The target was the bacterial phosphocarrier protein HPr.

Target sequence: MKHEQTFTIINRLGLHARAAAKFVTTASQFNADIHVSRDSRQVNGKSIMGVMMLAAAKGTEIEVTAEGDDAESALQAIGELIANFFGEGQ

Starting nanobody: AVQLQASGGGFVQPGGSLRLSCAASGFTSSSGVMGWFRQAPGKEREFVSYIASVTGSTYYADSVKGRFTISRDNSKNTVYLQMNSLRAEDTATYYCAKRGLLRSGNKYSYEQYWGQGTQVTVSS

Structure prediction before any mutation:
Amino acid sequence: MKHEQTFTIINRLGLHARAAAKFVTTASQFNADIHVSRDSRQVNGKSIMGVMMLAAAKGTEIEVTAEGDDAESALQAIGELIANFFGEGQ
Amino acid sequence: AVQLQASGGGFVQPGGSLRLSCAASGFTSSSGVMGWFRQAPGKEREFVSYIASVTGSTYYADSVKGRFTISRDNSKNTVYLQMNSLRAEDTATYYCAKRGLLRSGNKYSYEQYWGQGTQVTVSS
Repeated sequence: MKHEQTFTIINRLGLHARAAAKFVTTASQFNADIHVSRDSRQVNGKSIMGVMMLAAAKGTEIEVTAEGDDAESALQAIGELIANFFGEGQ
Repeated sequence: AVQLQASGGGFVQPGGSLRLSCAASGFTSSSGVMGWFRQAPGKEREFVSYIASVTGSTYYADSVKGRFTISRDNSKNTVYLQMNSLRAEDTATYYCAKRGLLRSGNKYSYEQYWGQGTQVTVSS
């Protein structure tokens, strides 16, 4: 029911405002409770403000926790978004 | 052995259209993104388009947005790139690409796979 996965940020600009908005849009498609952690700081994964405050640069690992019936699908979708450089092409 | 098999390249006049296909085989997981990069002689390989497997979301480079359309055949593990209103600047080798998600315990990693290129030449 609770799933946690670590992702490495790979896009050039990292988890900045535009990427954070896409993260939140993707996460919000799912019913699961989603939290994102970096260096023990945890934020709500459905909050643009929260996700931006992580300031995760390229090469940073983030931990994403999802809890709910669709938690595994949520983590896969977030993984695909990151793998696609948050739609930024790089 | 995993394979990405690209086809559909060719020679076309400016304003013309081509449709590229890429079939994936041998992959144990369909998760990730699949799509296209291109490289013109003397230039760096550049992103063209991706489509995500879970969400179906499509992504395009600014230079092709509005002219190219990526799509996926759910039953065949194949993606297509419909290229309309082609210009001389679109001349390049087009590479099918997949960036897969591999799960190891509680960590996802990314692996980049490349197909052989298919040549697209746009010239009068």

Nothing here was measured in a lab: every structure and every outcome was a computational prediction.

## Round 1

Under S31R+V33H+R99V+R103H, predicted binding to the target was far worse, and the variant could not be reliably placed on HPr. In the starting nanobody, Val33 in CDR1 had rested against target Glu80 and Asn84, while Ser31 only grazed that glutamate. In CDR3, Arg99 had hydrogen-bonded to the backbone of target Ala83, and Arg103 had formed a salt bridge with target Glu72. No single mutation could be blamed, and the start remained the parent sequence.

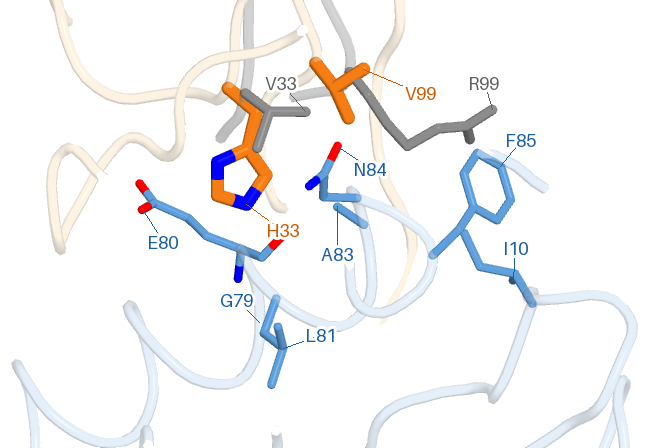
R99V and V33H are overlaid on the earlier pose near target Glu80, Ala83 and Asn84, with old side chains gray, new ones orange and target residues blue. These views use one predicted model apiece and draw its polar contacts as dashes; a bond that most other predictions lack is treated as absent in the text.

## Round 2

For the Y50D variant, modelled binding improved. The CDR2 tyrosine had leaned against target Asn84, whereas the aspartate hydrogen-bonded to it. A small acceptor probably suited that amide better than a bulky ring did, even though binder Phe47 lost touch with target Gly89, and binder Tyr59 with target Asn84. Y50D entered the parent sequence.

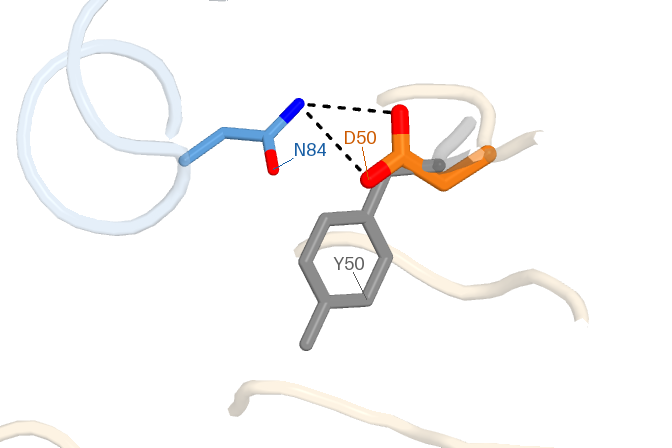
Y50D is shown beside target Asn84.

## Round 3

The N106T variant was predicted to bind about as well as the parent sequence. This CDR3 position made a backbone-to-backbone hydrogen bond with target Thr6, which threonine supplied just as asparagine had. The mutation was not kept.

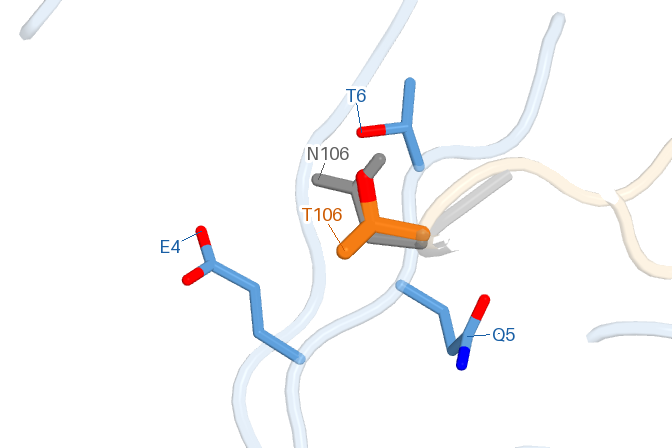
N106T is shown with target Glu4, Gln5 and Thr6.

## Round 4

Against HPr, the G32Q+S53Y+G105S+Y108D variant was a far worse predicted binder than the parent sequence, and no dependable complex emerged. Binder Gly32 and Ser53 had hydrogen-bonded to target Glu80, on a helix, and binder Tyr108 had covered target Gln5 and Phe7, on a strand. Crowding the glutamate or putting a charge beside the phenylalanine could each have done harm.

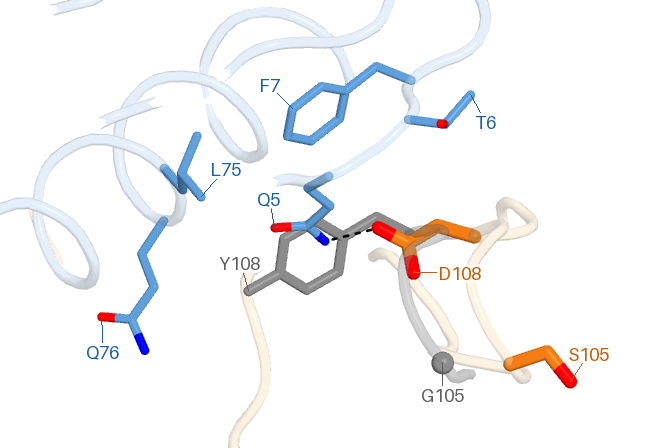
Y108D and G105S appear near target Gln5, Thr6 and Phe7.

## Round 5

Following R103L+Y110W, the modelled complex was far less stable, with no trustworthy arrangement to inspect. In CDR3, Arg103 had touched target Gln5, while Tyr110 had hydrogen-bonded to the backbone of target Thr8 and nestled against Ile10 and Ala83. Tryptophan is larger and lacks the hydroxyl, so it may have fitted poorly, though the arginine's loss could also have mattered.

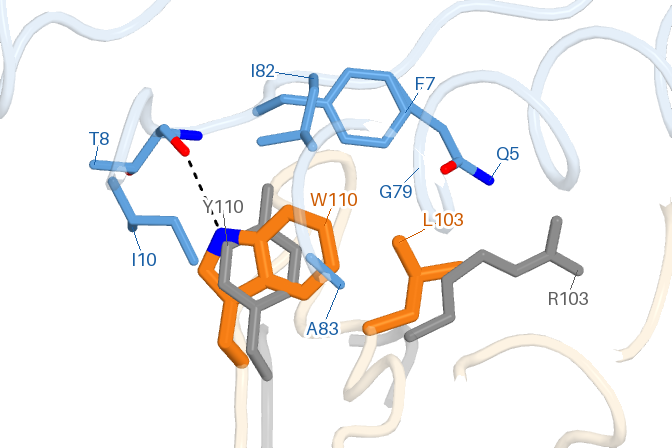
Y110W and R103L are drawn with target Gln5, Thr8, Ile10 and Ala83.

## Round 6

Under V33H+Y59N+R99W+L101I, computed binding was far worse, and the nanobody's placement became uncertain. Binder Val33, Arg99 and Leu101 had all lain along the target helix between Gly79 and Asn84, with binder Tyr59 beyond it at target Gly87. The new rings at positions 33 and 99 might have been too bulky there, but neither was tested alone.

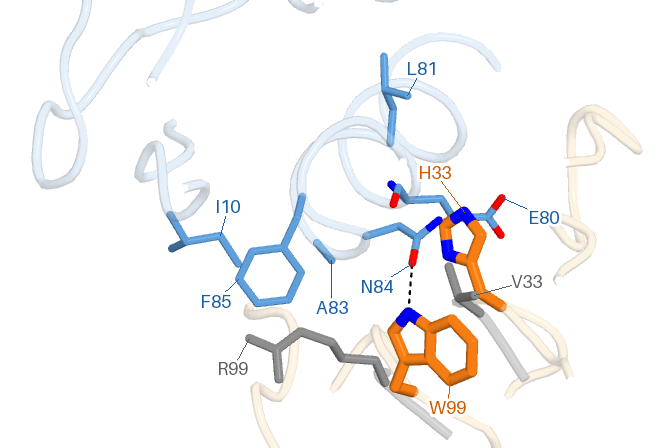
R99W and V33H are shown near target Glu80, Ala83, Asn84 and Phe85.

## Round 7

For the Y59F+G105Y variant, predicted binding deteriorated. Binder Phe59 still met target Gly87, and binder Tyr105, like the glycine, only brushed target Gln5, so the local contacts did not explain the drop. Elsewhere the interface shifted: the hydrogen bond from binder Ser53's side chain to target Glu80 disappeared, although binder Arg103 regained its salt bridge with target Glu72.

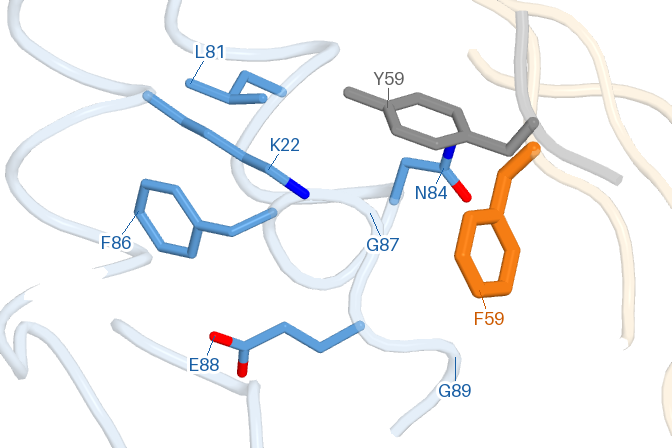
Y59F appears with target Asn84, Phe86 and Gly87.

## Round 8

The V33N variant was predicted to bind the target less well. The CDR1 valine had touched both Glu80 and Asn84 of the target; asparagine reached only Asn84, and binder Ala52 also came away from the glutamate. This suggested that position 33 needed a nonpolar surface. Even a charged residue like glutamate has a hydrocarbon stem to pack against.

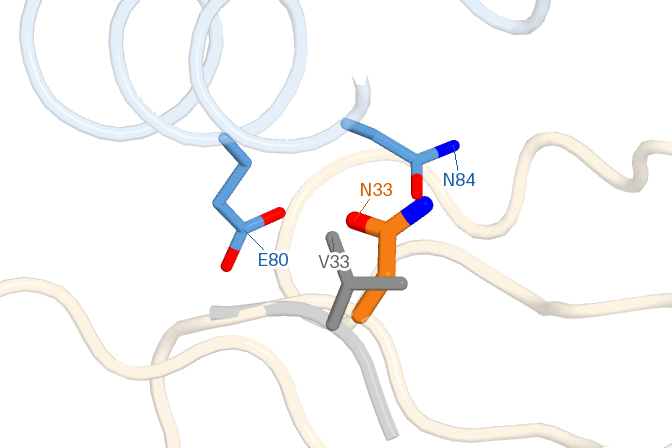
V33N is shown with target Glu80 and Asn84.

## Round 9

Regarding the target, the G32L+V33Q+L101Y+N106P variant was computed to be a far worse binder than the parent sequence, and its contacts could not be read reliably. The backbones of binder Gly32 and Asn106 had bonded to target Glu80 and Thr6, respectively. Replacing glycine restricts a backbone's shape, and proline removes its amide hydrogen, so either might have hurt, as might the larger side chains at 33 and 101.

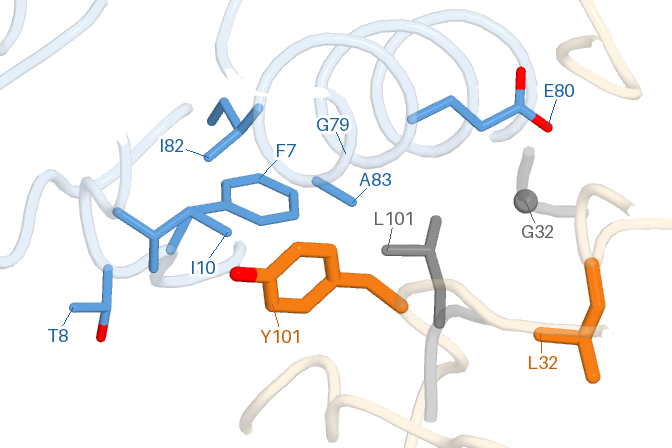
L101Y and G32L are drawn near target Gly79, Glu80 and Ala83.

## Round 10

Following S53K+Y59I+N106H+Y108R, the complex was predicted to be less stable. In CDR2, Lys53 kept only its backbone bond to target Glu80, and Ile59 still touched target Gly87. In CDR3, His106 and Arg108 lost their backbone pairing with target Thr6, and the arginine no longer covered target Phe7. Loosening along this strand was a plausible cause.

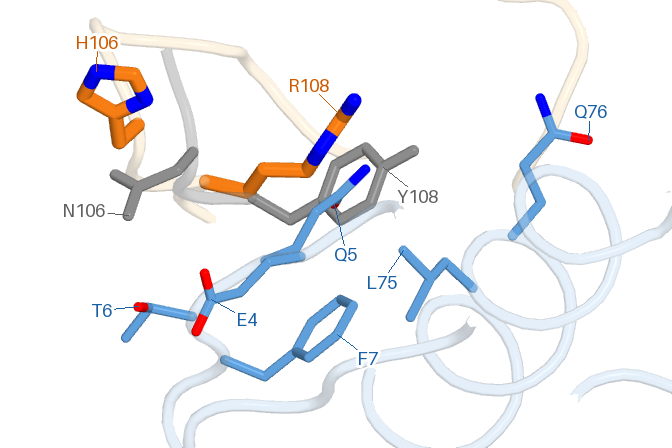
Y108R and N106H appear beside target Gln5, Thr6 and Phe7.

## Round 11

Under V33I+S53L+N106T+Y108V, predicted binding was better, and all four joined the parent sequence. Binder Ile33 extended its reach to target Ala83. Binder Leu53 gave up the serine's side-chain bond to target Glu80 but kept the backbone bond, and neighbouring Thr55 added its own. Binder Thr106 and Val108 stayed paired with target Thr6, the valine still covering target Gln5 and Phe7. Such beta-branched residues favor extended strands, which may have helped, though this round isolated no mutation.

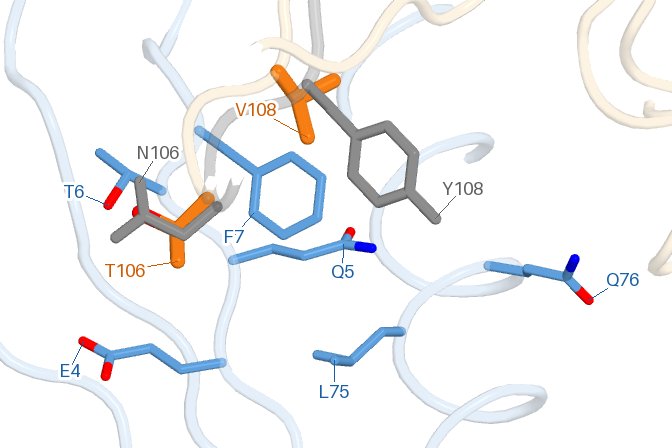
Y108V and N106T are shown along target Gln5, Thr6 and Phe7.

## Round 12

For the A52Y+T55K variant, modelled binding weakened. Both CDR2 newcomers found hydrogen bonds, Tyr52 to target Asn84 and Lys55 to target Gln29. However, the binder backbone at positions 53 to 55 let go of target Glu80. The larger side chains probably displaced the loop, at a cost their new bonds did not repay.

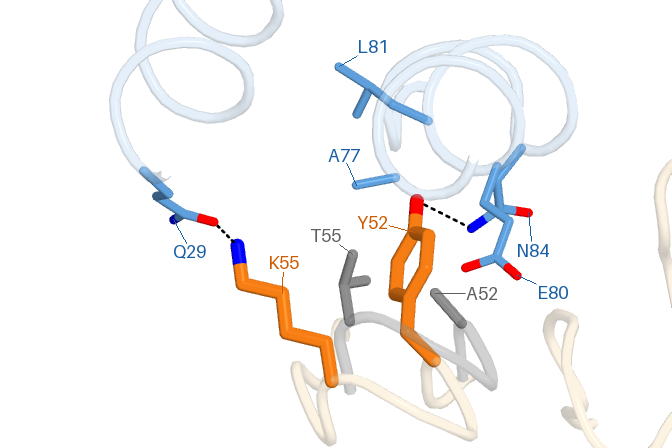
A52Y and T55K are drawn with target Gln29, Glu80 and Asn84.

## Round 13

The V108K variant was expected to bind far worse. The binder's valine had lain against target Gln5 and Phe7 and paired with the backbone of Thr6; lysine made no lasting contact with HPr. This lone mutation suggested that a flexible, charged side chain was a poor match for that partly aromatic patch.

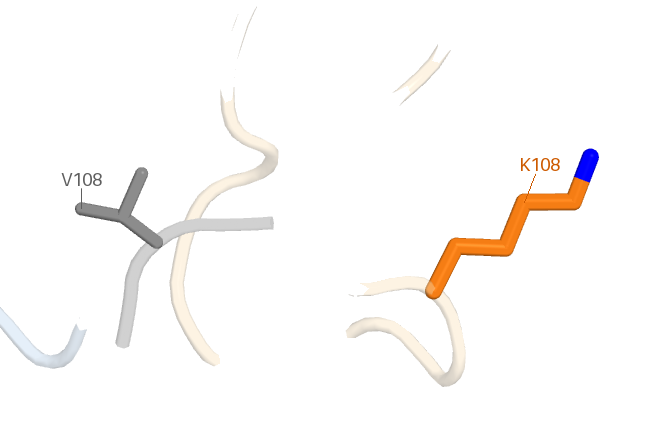
V108K is shown with the old binder laid onto the new pose and no target residue close enough to draw.

## Round 14

Against HPr, the I33V+R99K variant was predicted to be about as good a binder as the parent sequence, which stayed unchanged. Binder Val33 lost touch with target Ala83. Binder Lys99 kept the arginine's hydrogen bond to that alanine's backbone but no longer reached target Phe85. Either those lost contacts mattered little, or the mutations offset each other.

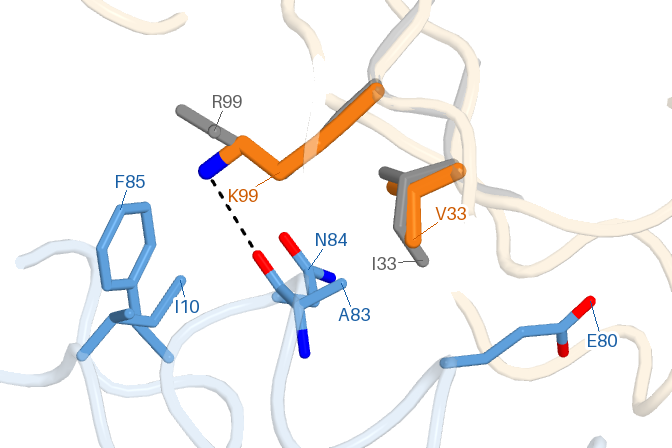
R99K and I33V appear near target Glu80, Ala83 and Phe85.

## Round 15

Following I33Y+D50H+T55H+T106L, the computed complex was far less stable and had no well-defined geometry. Binder Ile33 and Asp50 had both met target Asn84, so placing rings at both may have overcrowded it. Binder Thr55 and Thr106 had bonded to target Glu80 and Thr6, respectively, and their replacement could also have contributed.

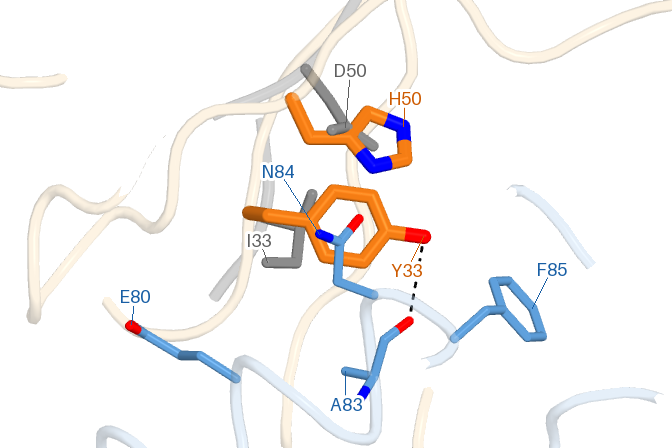
I33Y and D50H are shown with target Glu80, Ala83 and Asn84.

## Round 16

Under R99K+G100A, predicted binding was better, and both CDR3 mutations were carried forward. Lys99 preserved the hydrogen bond to target Ala83, while Ala100, like the glycine, had no consistent contact with HPr. Binder Val54 gained a contact with target Gln76, but others were lost, leaving no clear explanation. Alanine may have stiffened the loop, though it was never tried alone.

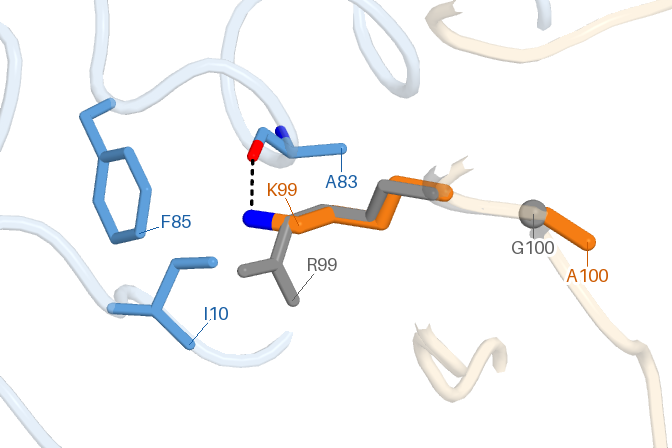
R99K and G100A are drawn near target Ile10, Ala83 and Phe85.

## Round 17

For the V108Y variant, computed binding deteriorated. The restored tyrosine made the same contacts as valine with target Gln5, Thr6 and Phe7, but nearby binder Tyr110 lost its hydrogen bond to the backbone of target Thr8. The compact valine apparently let this stretch of CDR3 sit better, and it was retained.

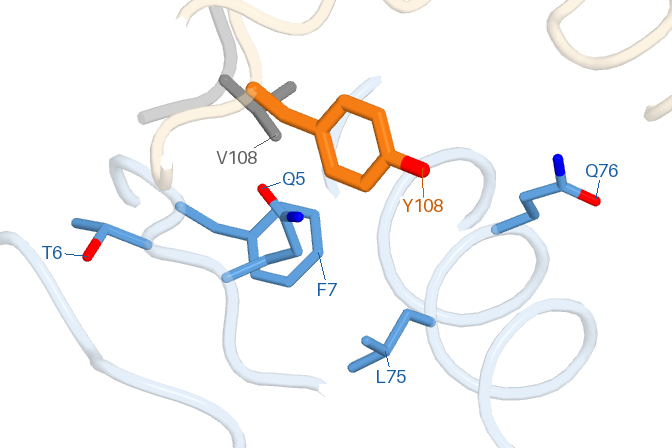
V108Y appears beside target Gln5, Thr6 and Phe7.

## Round 18

The T106N+V108Y variant was predicted to bind far worse than the parent sequence. Both positions still paired with target Thr6, and binder Tyr110 again lost its bond to target Thr8. The steeper fall than with V108Y alone suggested that Thr106 helped here, in a way the contacts did not reveal. Since the exchange had been neutral in round 3, its value seemed to depend on the surrounding sequence.

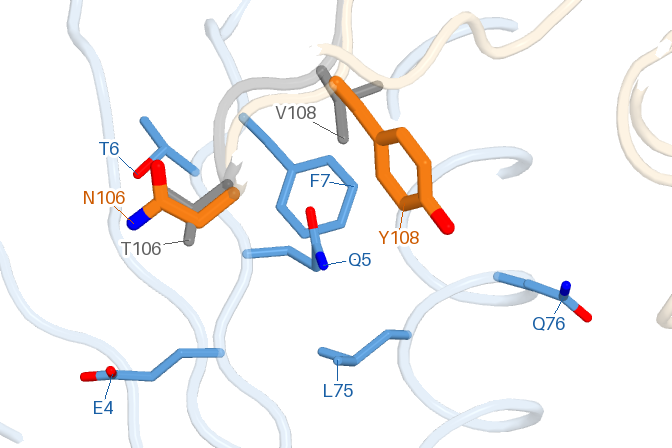
V108Y and T106N are shown with target Glu4, Gln5, Thr6 and Phe7.

## Round 19

Regarding the target, the S31Q+S57D variant was a better predicted binder than the parent sequence, and it was kept. In CDR1, serine had hardly reached target Glu80; the longer Gln31 lay against target Gln76 and Glu80 and hydrogen-bonded to the former's backbone. Asp57 in CDR2, like the serine before it, made no persistent contact. Glutamine was therefore the likelier contributor, although the two were not separated.

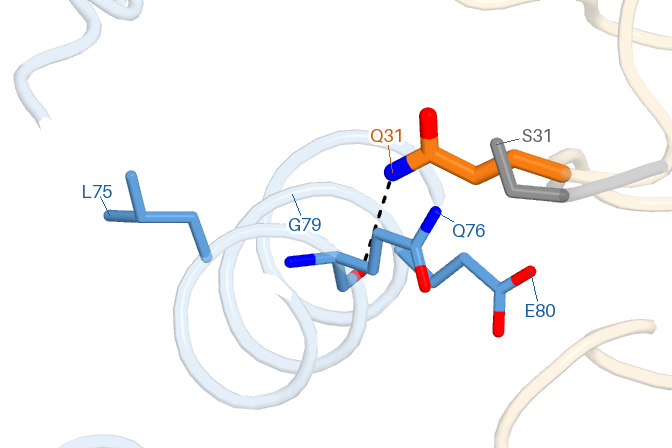
S31Q is drawn with target Gln76, Gly79 and Glu80.

## The final design and its lessons

That variant was the best overall, predicted to bind far better than the start. It carried S31Q+V33I+Y50D+S53L+S57D+R99K+G100A+N106T+Y108V, and its interface was modelled with confidence.

Final sequence: AVQLQASGGGFVQPGGSLRLSCAASGFTSSQGIMGWFRQAPGKEREFVSDIALVTGDTYYADSVKGRFTISRDNSKNTVYLQMNSLRAEDTATYYCAKKALLRSGTKVSYEQYWGQGTQVTVSS

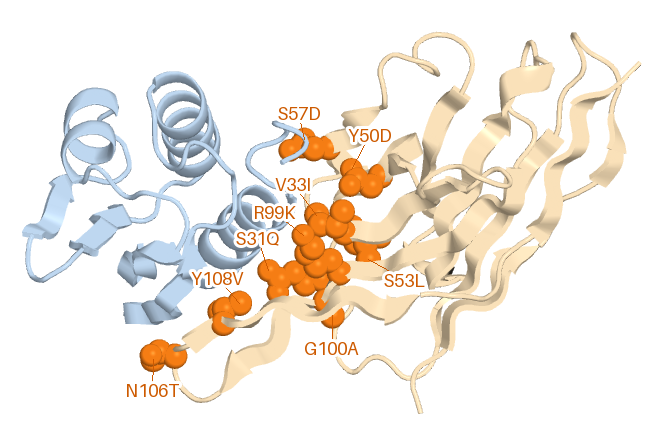
The whole final complex is shown with the target pale blue, the binder pale orange and side chains that differ from the start as orange spheres.

The predictions favored a binder that held both a helix and a strand of HPr. On the helix, target Glu80 was gripped by the binder backbone at 32 and 53 to 55, with small residues, Gly32 and Ala52, apparently leaving it room. Around it, the favored binders had valine or isoleucine at 33, aspartate at 50 for target Asn84, and lysine or arginine at 99 for the backbone of target Ala83. Glutamine at 31 probably extended that grip.

On the strand, they favored backbone pairing with target Thr6 through beta-branched residues, threonine at 106 and especially valine at 108. Binder Tyr110 bonded to target Thr8, and binder Lys107 formed a salt bridge with target Glu61.

The clearest things to avoid were a polar residue at 33 and a charge at 108. Bulky replacements at 32, 33, 52 and 110 also fared badly, though only in combinations. Overall, the predictions favored side chains that fitted snugly while leaving the backbone hydrogen bonds intact.